Researcher: A tryptophan on one strand marks this site on a bacterial DUF1653 domain-containing protein, the target of a 91-residue minibinder.

Target sequence: MNCKRTIMQGQKYRHFKGKEYLVLYIAKHSETLEDLVVYQALYGERGIWVRPLEMFIEQVELEGRLVNRFEEL

Starting binder: SNALPNIIIIRPRAPREGGRPRLFLLAIVLRDGRVIESRTVPREEIERALRRMLRRLRGRRVQFALYPPDDEEDEEENRRLREIMRRVLRQ

Here is the predicted structure of the unmutated complex.
């Protein structure tokens, strides 16, 4: 149970499906809403995405084992 | 340019639930990472809310961030959101 990994603005991560992303911002909400990770694909049209921090750092199941959704590069 | 853009976030507030109107979080994230505005609106209010946010950010570099799709419905929704984004970005 690694509930709170540190995610750093400007750091690159590899998604468990193999694609790479750059974290642009950690958006901290001033009114008690969840923290959000804003990140950009380093492939294709370089789309910008957002997920709750909790979902960004969670583990997912891949081929019968737990892996991080995003792994630091 | 190596300058980071200001970001307008558009994402659903909660997992999809049948029978209930879907609500979306819209938020402005400045280049320094601060969130200066957020609001929750139904789908039909997104375009109006985005136009207001873009007016507030007039003259600044802005890009949109979307929620990654989990299924075909989410992909279709993102396509519709992108259409709205294109409309509001036209001067």
């Amino acid at each position: 149970m690694n509930c709170k990994r540190t995610i750093m603005q400007g750091q690159k991560y590899r998604h468990f499906k193999g694609k790479e992303y750059l974290v642009l911002y950690i958006a901290k909400h001033s009114e008690t809403l969840e923290d959000l990770v804003v990140y950009q694909a380093l492939y294709g049209e370089r789309g910008i995405w957002v997920r709750p921090l909790e979902m960004f750092i969670e583990q997912v199941e891949l081929e019968g084992r737990l892996v991080n959704r995003f792994e630091e590069l | 340019s190596n300058a980071l853009p200001n970001i307008i976030i558009i994402r659903p507030r909660a997992p999809r639930e049948g029978g209930r109107p879907r609500l979306f979080l819209l938020a402005i994230v400045l280049r320094d990472g601060r969130v200066i505005e957020s609001r929750t609106v139904p789908r039909e209010e997104i375009e109006r809310a985005l136009r207001r946010m873009l007016r507030r950010l007039r003259g600044r570099r802005v890009q949109f961030a979307l929620y990654p799709p989990d299924d075909e419905e989410d992909e279709e929704e993102n396509r519709r959101l992108r259409e709205i984004m294109r409309r509001v970005l036209r001067q």

Modeller: That tryptophan is the target's W49, flanked by I48 and V50. All structures and changes in binding here are predictions, not measurements. Each mutant is compared with the parent, the best design so far.

Researcher: Binder L66, on the fifth strand, packs on W49 and forms backbone hydrogen bonds with I48 and V50. Is L66H beneficial, detrimental or neutral?

Modeller: Strongly detrimental, by prediction, with no reliable bound arrangement. Polar histidine may be a poor substitute for leucine against the tryptophan ring.

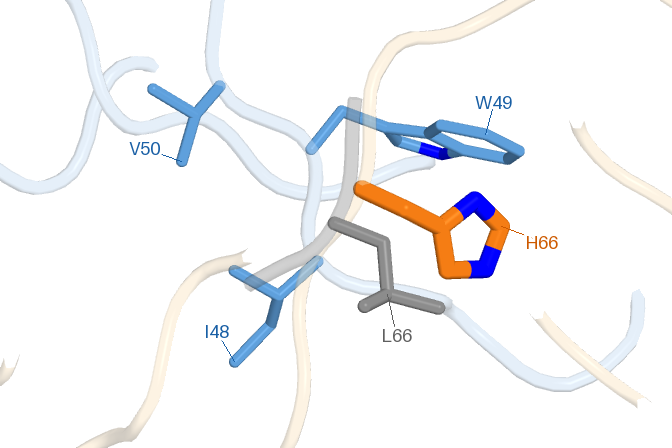
L66H beside target I48, W49 and V50, with the old side chain gray, the new one orange and target residues blue. Only one of the repeated predictions is pictured each time, with dashes for its possible hydrogen bonds; the discussion ignores those that don't recur across predictions.

Researcher: The backbone of binder P5, in a loop, hydrogen-bonds to target Y25. How does P5A compare with the parent?

Modeller: It is predicted to bind far worse, and its placement is uncertain. Alanine could make the same bond, so proline's rigidity may be what holds the loop in position.

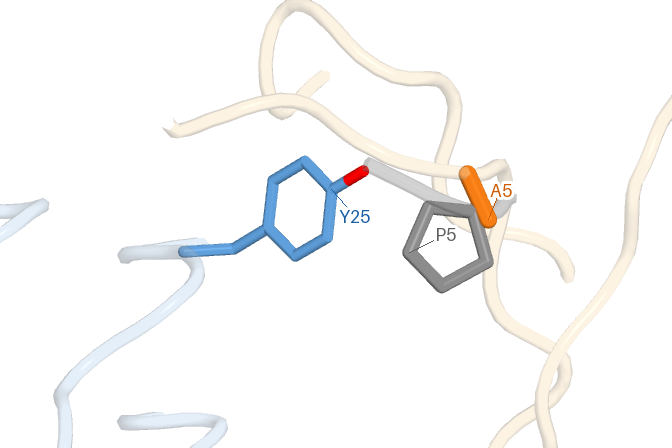
P5A beside target Y25.

Researcher: Binder L25, on the second strand, has no steady target contact, while Q63, on the fifth, packs on target I48. Is L25Y+Q63E a better binder?

Modeller: Yes, it is predicted to be better, and becomes the parent. Binder Y25 packs on target H29 and E31 and hydrogen-bonds to S30, including its backbone. E63 stays against I48. Binder S38 switches its hydrogen bond from H29 to S30, and P68 loses contact with target R51. Tyrosine's reach to this polar loop is a plausible cause, but the two mutations are not separated.

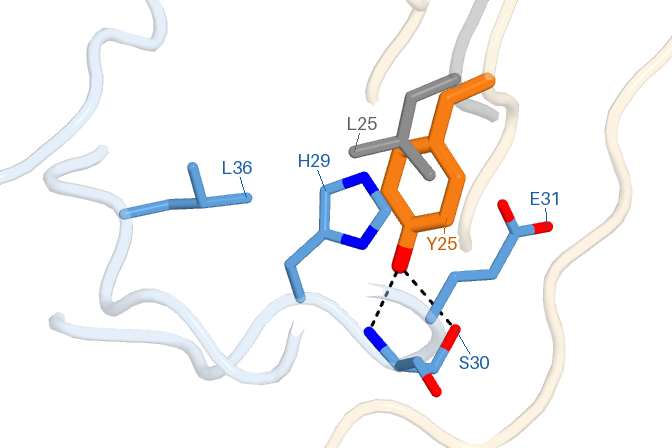
L25Y beside target H29, S30, E31 and L36.

Researcher: In this parent, L66 still lies along target I48, W49 and V50. Is L66H a poorer binder here?

Modeller: Yes, far poorer in the prediction, again without a dependable pose. The added loop contacts apparently cannot compensate.

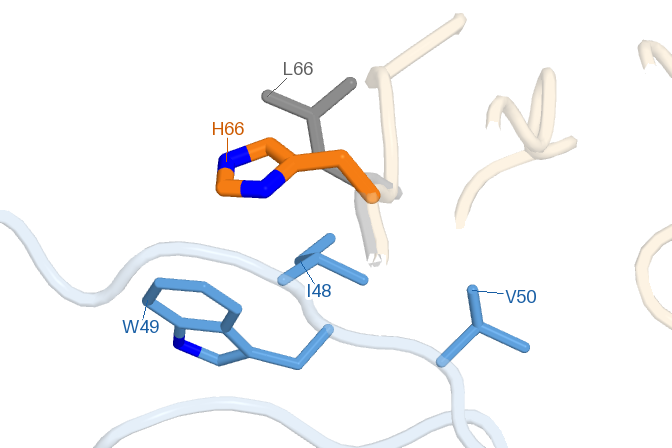
L66H beside target I48, W49 and V50.

Researcher: Binder E37 sits in a loop with no consistent target contact. Which label fits E37D?

Modeller: Beneficial, as computed, so it is carried forward. D37 makes no steady contact either, though binder V35 now packs on target A27. The shorter side chain may adjust the loop, but the contacts offer no clear explanation.

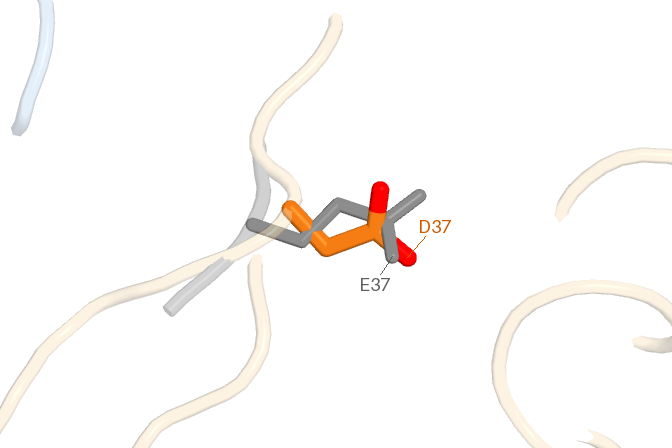
E37D, with no target residue close enough to draw.

Researcher: With D37 in place, how does L66H compare, replacing the leucine that rests on target W49?

Modeller: Predicted binding is far worse. This time H66 keeps both the backbone bonds to I48 and V50 and the packing on W49. Contacts alone don't explain the loss, which may reflect the cost of partly burying a polar ring.

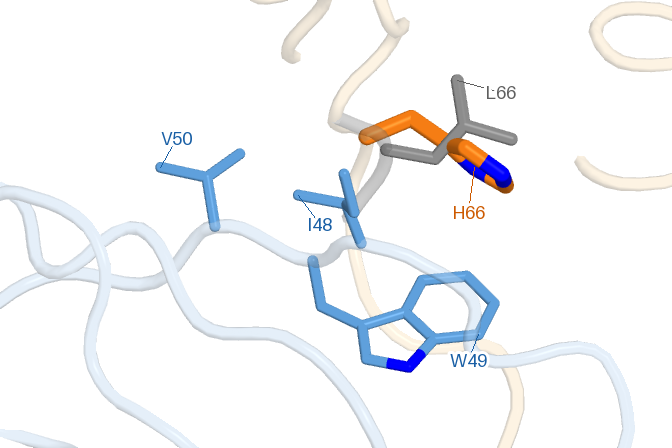
L66H beside target I48, W49 and V50.

Researcher: Binder R11, on the first strand, starts out salt-bridged to target E34, but in this parent it packs on V50. Is R11M a better binder?

Modeller: Yes, far better by prediction, and it is the new parent. M11 packs on target L36 as well as V50. A flexible, uncharged side chain probably suits these hydrophobic residues better than arginine does.

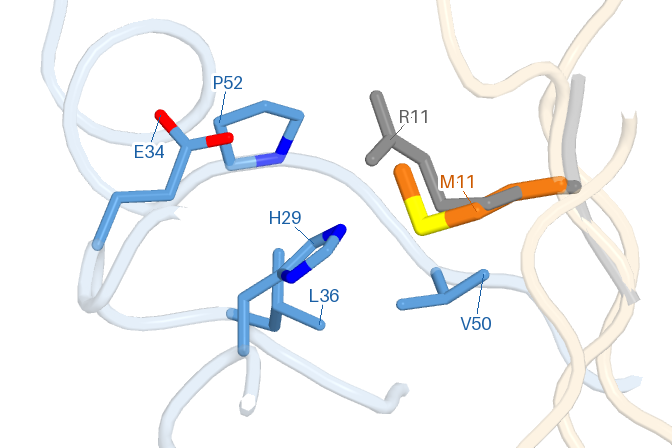
R11M beside target H29, E34, L36, V50 and P52.

Researcher: Binder A65, on the fifth strand, packs on target I48, W49 and V50. Is A65Y a poorer binder?

Modeller: Yes, it is expected to be much poorer, and no trustworthy complex emerges. Tyrosine probably cannot fit where the binder and target strands come so close.

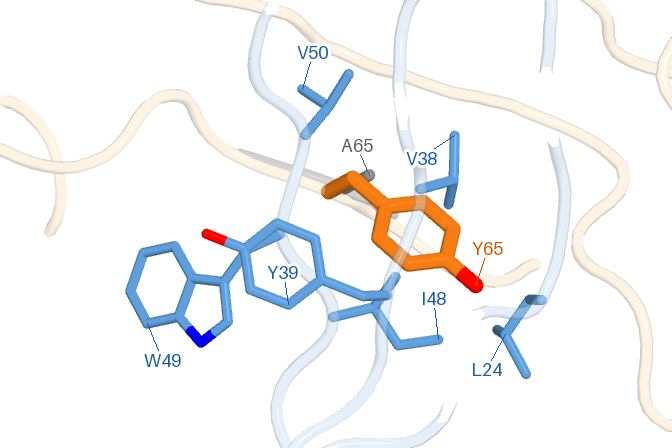
A65Y laid onto the parent's pose, near target L24, V38, Y39, I48, W49 and V50.

Researcher: The parent now has M11, and L66 keeps its backbone bonds and its contact with target W49. What label does L66H get?

Modeller: Detrimental in the prediction, though less severely than before. H66 retains those contacts, while binder Y67 loses its packing on target R51. Leucine is favored in every one of these backgrounds, consistent with W49 preferring a nonpolar neighbour.

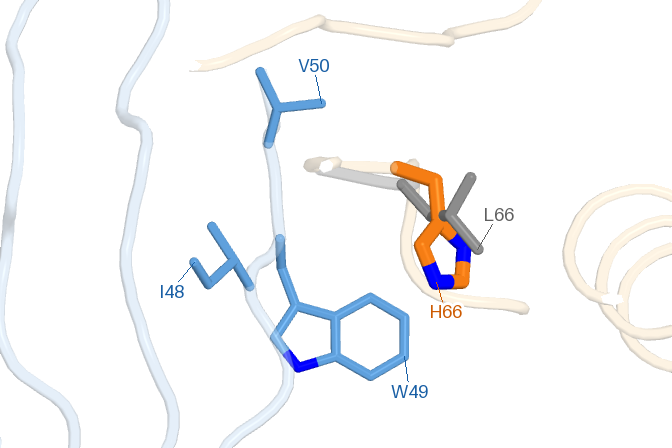
L66H beside target I48, W49 and V50.

Researcher: Binder R13, in a loop, forms a salt bridge with target E31. How does R13Q compare?

Modeller: It is predicted to bind comparably, so the parent stays. Q13 has no steady contact with the target. The bridge may be worth little because water competes for both charges.

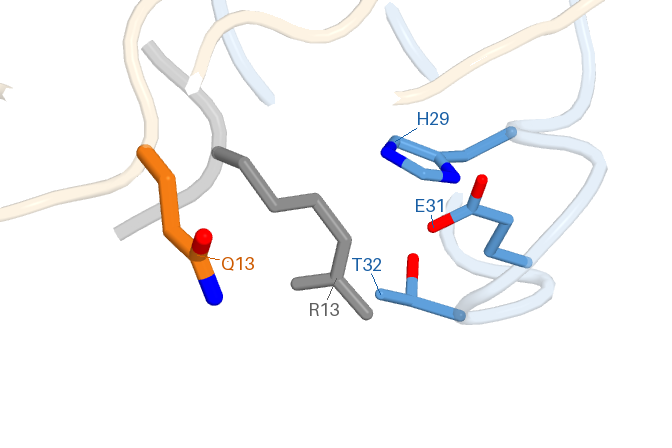
R13Q near target H29, E31 and T32.

Researcher: Binder A65 is tucked against target I48, W49 and V50. Is A65E a better binder?

Modeller: No, it is computed to be far poorer, with no convincing placement. Glutamate would put both bulk and charge into a hydrophobic spot. Together with the tyrosine result, this suggests there is room only for something small.

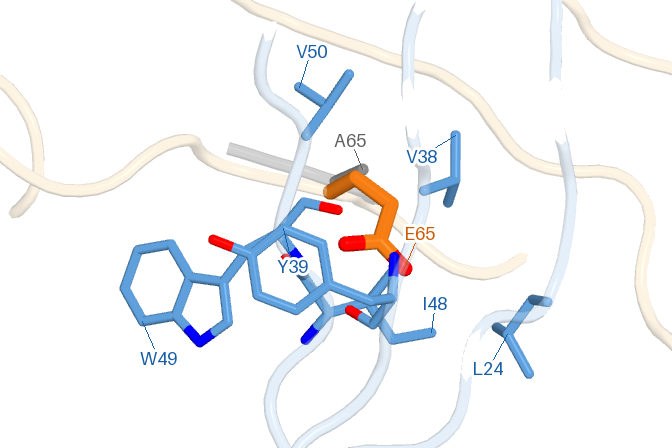
A65E laid onto the parent's pose, near target L24, V38, Y39, I48, W49 and V50.

Researcher: Binder P69, in the loop after the fifth strand, packs on target W49. Is P69G a poorer binder?

Modeller: No, it is predicted to be equivalent, and P69 stays. Glycine gives up the contact, which seems peripheral, perhaps because binder A65, L66 and P68 already cover the tryptophan.

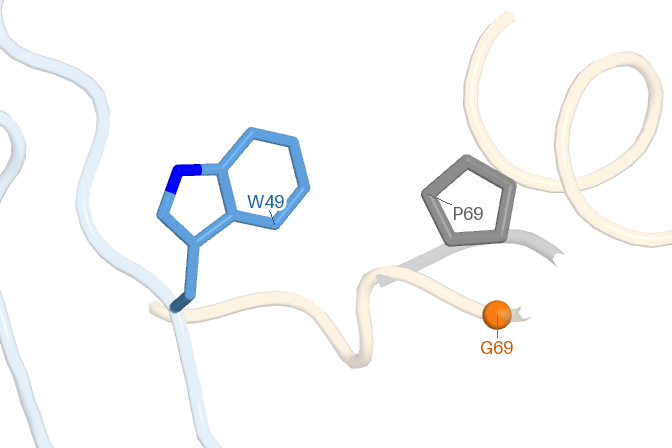
P69G beside target W49.

Researcher: Binder V29, on the second strand, packs on target Y25 and A27. Which label fits V29E?

Modeller: Detrimental, according to the prediction. E29 touches the same two residues, so the likely problem is a charge on a largely nonpolar surface. Valine also favors strands more than glutamate does.

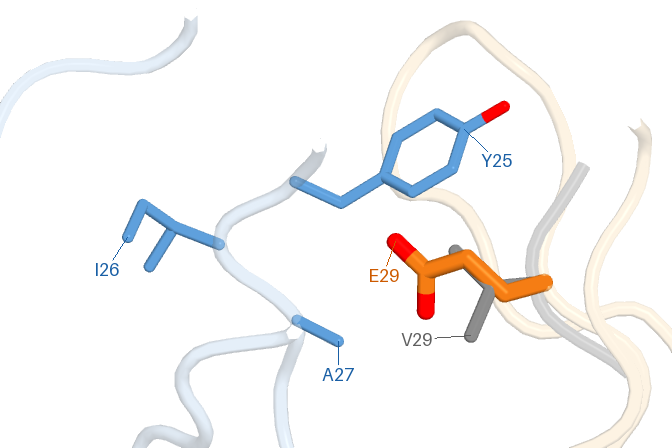
V29E beside target Y25, I26 and A27.

Researcher: Binder I7, on the first strand, packs on target Y25, V38 and I48. The binder's own Y25 packs on H29 and E31 and hydrogen-bonds to S30. How does I7M+Y25F compare?

Modeller: It is predicted to bind far worse. M7 keeps the same partners, and binder L4 gains contact with target L24. F25 still packs on H29 and E31 but loses the bonds to S30. The missing hydroxyl is a likely contributor, though methionine may also fit less snugly than isoleucine.

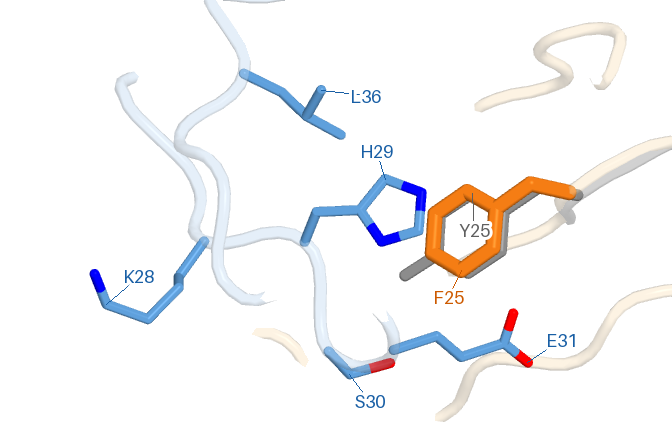
Binder Y25F beside target K28, H29, S30, E31 and L36.

Researcher: Binder M11 packs on target L36 and V50, while R31, in a loop, only grazes target Y25. Is M11Q+R31F a better binder?

Modeller: No, the prediction makes it poorer. Q11 merely brushes H29, L36, V50 and P52, F31 still just grazes target Y25, and binder Y67 loses contact with R51. Weaker hydrophobic packing at position 11 is the likelier cause, but F31 could share the blame.

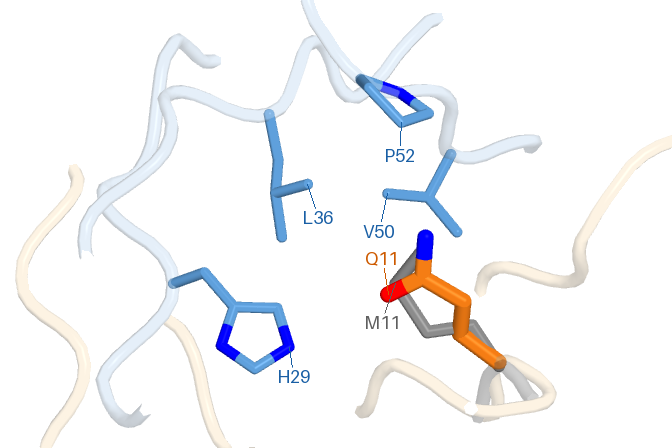
M11Q beside target H29, L36, V50 and P52.

Researcher: What about R31Q alone, replacing that arginine at the fringe of target Y25? Is it a poorer binder?

Modeller: No, predicted binding is about the same, and the parent is unchanged. Q31 makes equally faint contact, so the charge here seems to matter little.

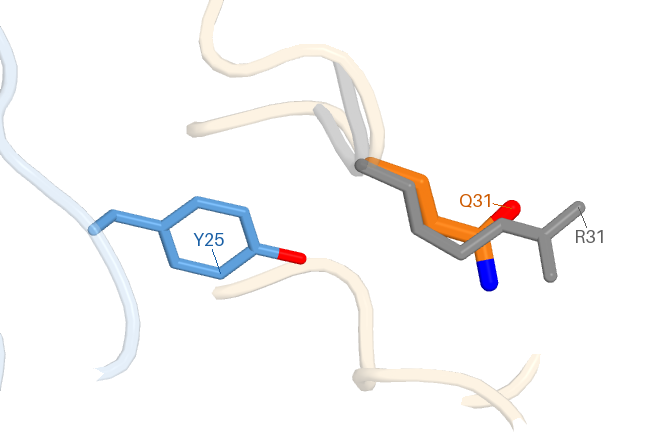
R31Q near target Y25.

Researcher: Binder Y25 lies against target H29 and E31 and hydrogen-bonds to S30. What is the label for Y25I?

Modeller: Detrimental, as modelled. I25 scarcely reaches H29. The R13 salt bridge to target E31 goes, as do hydrogen bonds from binder S38 to S30 and T40 to E31. New contacts, M11 with target P52 and S38 with H29, do not make up for it. This suggests tyrosine both grips the target loop and supports neighbouring bonds.

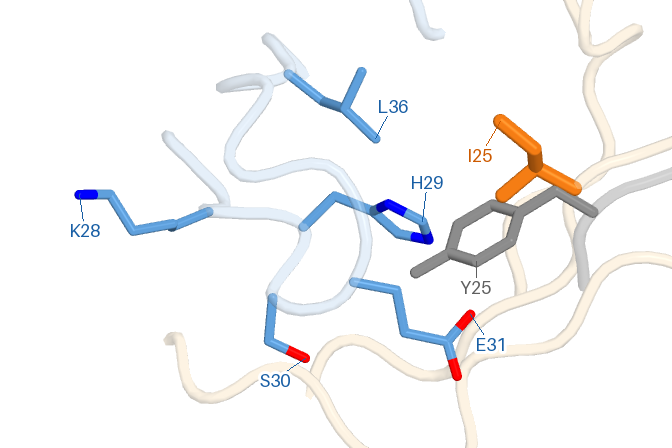
Binder Y25I beside target K28, H29, S30, E31 and L36.

Researcher: Which design is best overall?

Modeller: The one carrying R11M+L25Y+E37D+Q63E. It is predicted to bind far better than the start, with a confidently modelled interface.

Final binder: SNALPNIIIIMPRAPREGGRPRLFYLAIVLRDGRVIDSRTVPREEIERALRRMLRRLRGRRVEFALYPPDDEEDEEENRRLREIMRRVLRQ

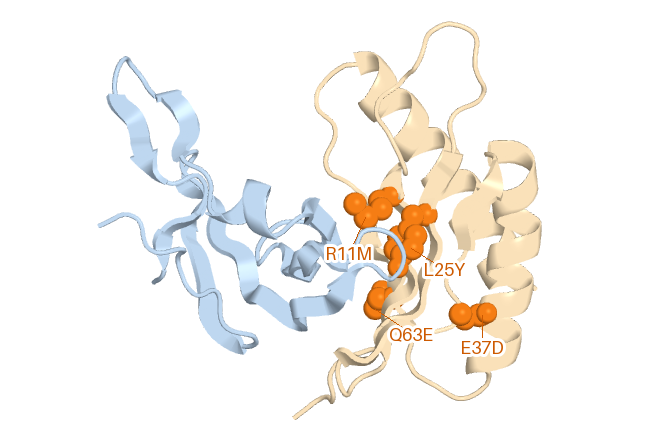
The final complex, with the target pale blue, the binder pale orange and side chains that differ from the start as orange spheres.

Researcher: What does this target want from a binder?

Modeller: The predictions favor a strand paired with target I48 to V50, with a small alanine at binder position 65 and leucine at 66 against W49. Around it they favor nonpolar packing: M11 on target L36 and V50, V29 on target Y25 and A27, and proline at 5 beside that same tyrosine. I7 and I9 also pack on this surface, though neither is tested alone. At the target's H29 to E31 loop, they favor tyrosine at binder position 25, offering both a ring and a hydroxyl. Aspartate at 37 helps for unclear reasons, while positions 13, 31 and 69 tolerate at least one substitution each. The changes to avoid are bulk or charge at 65, histidine at 66, alanine at 5, isoleucine at 25, and charged side chains at 11 and 29.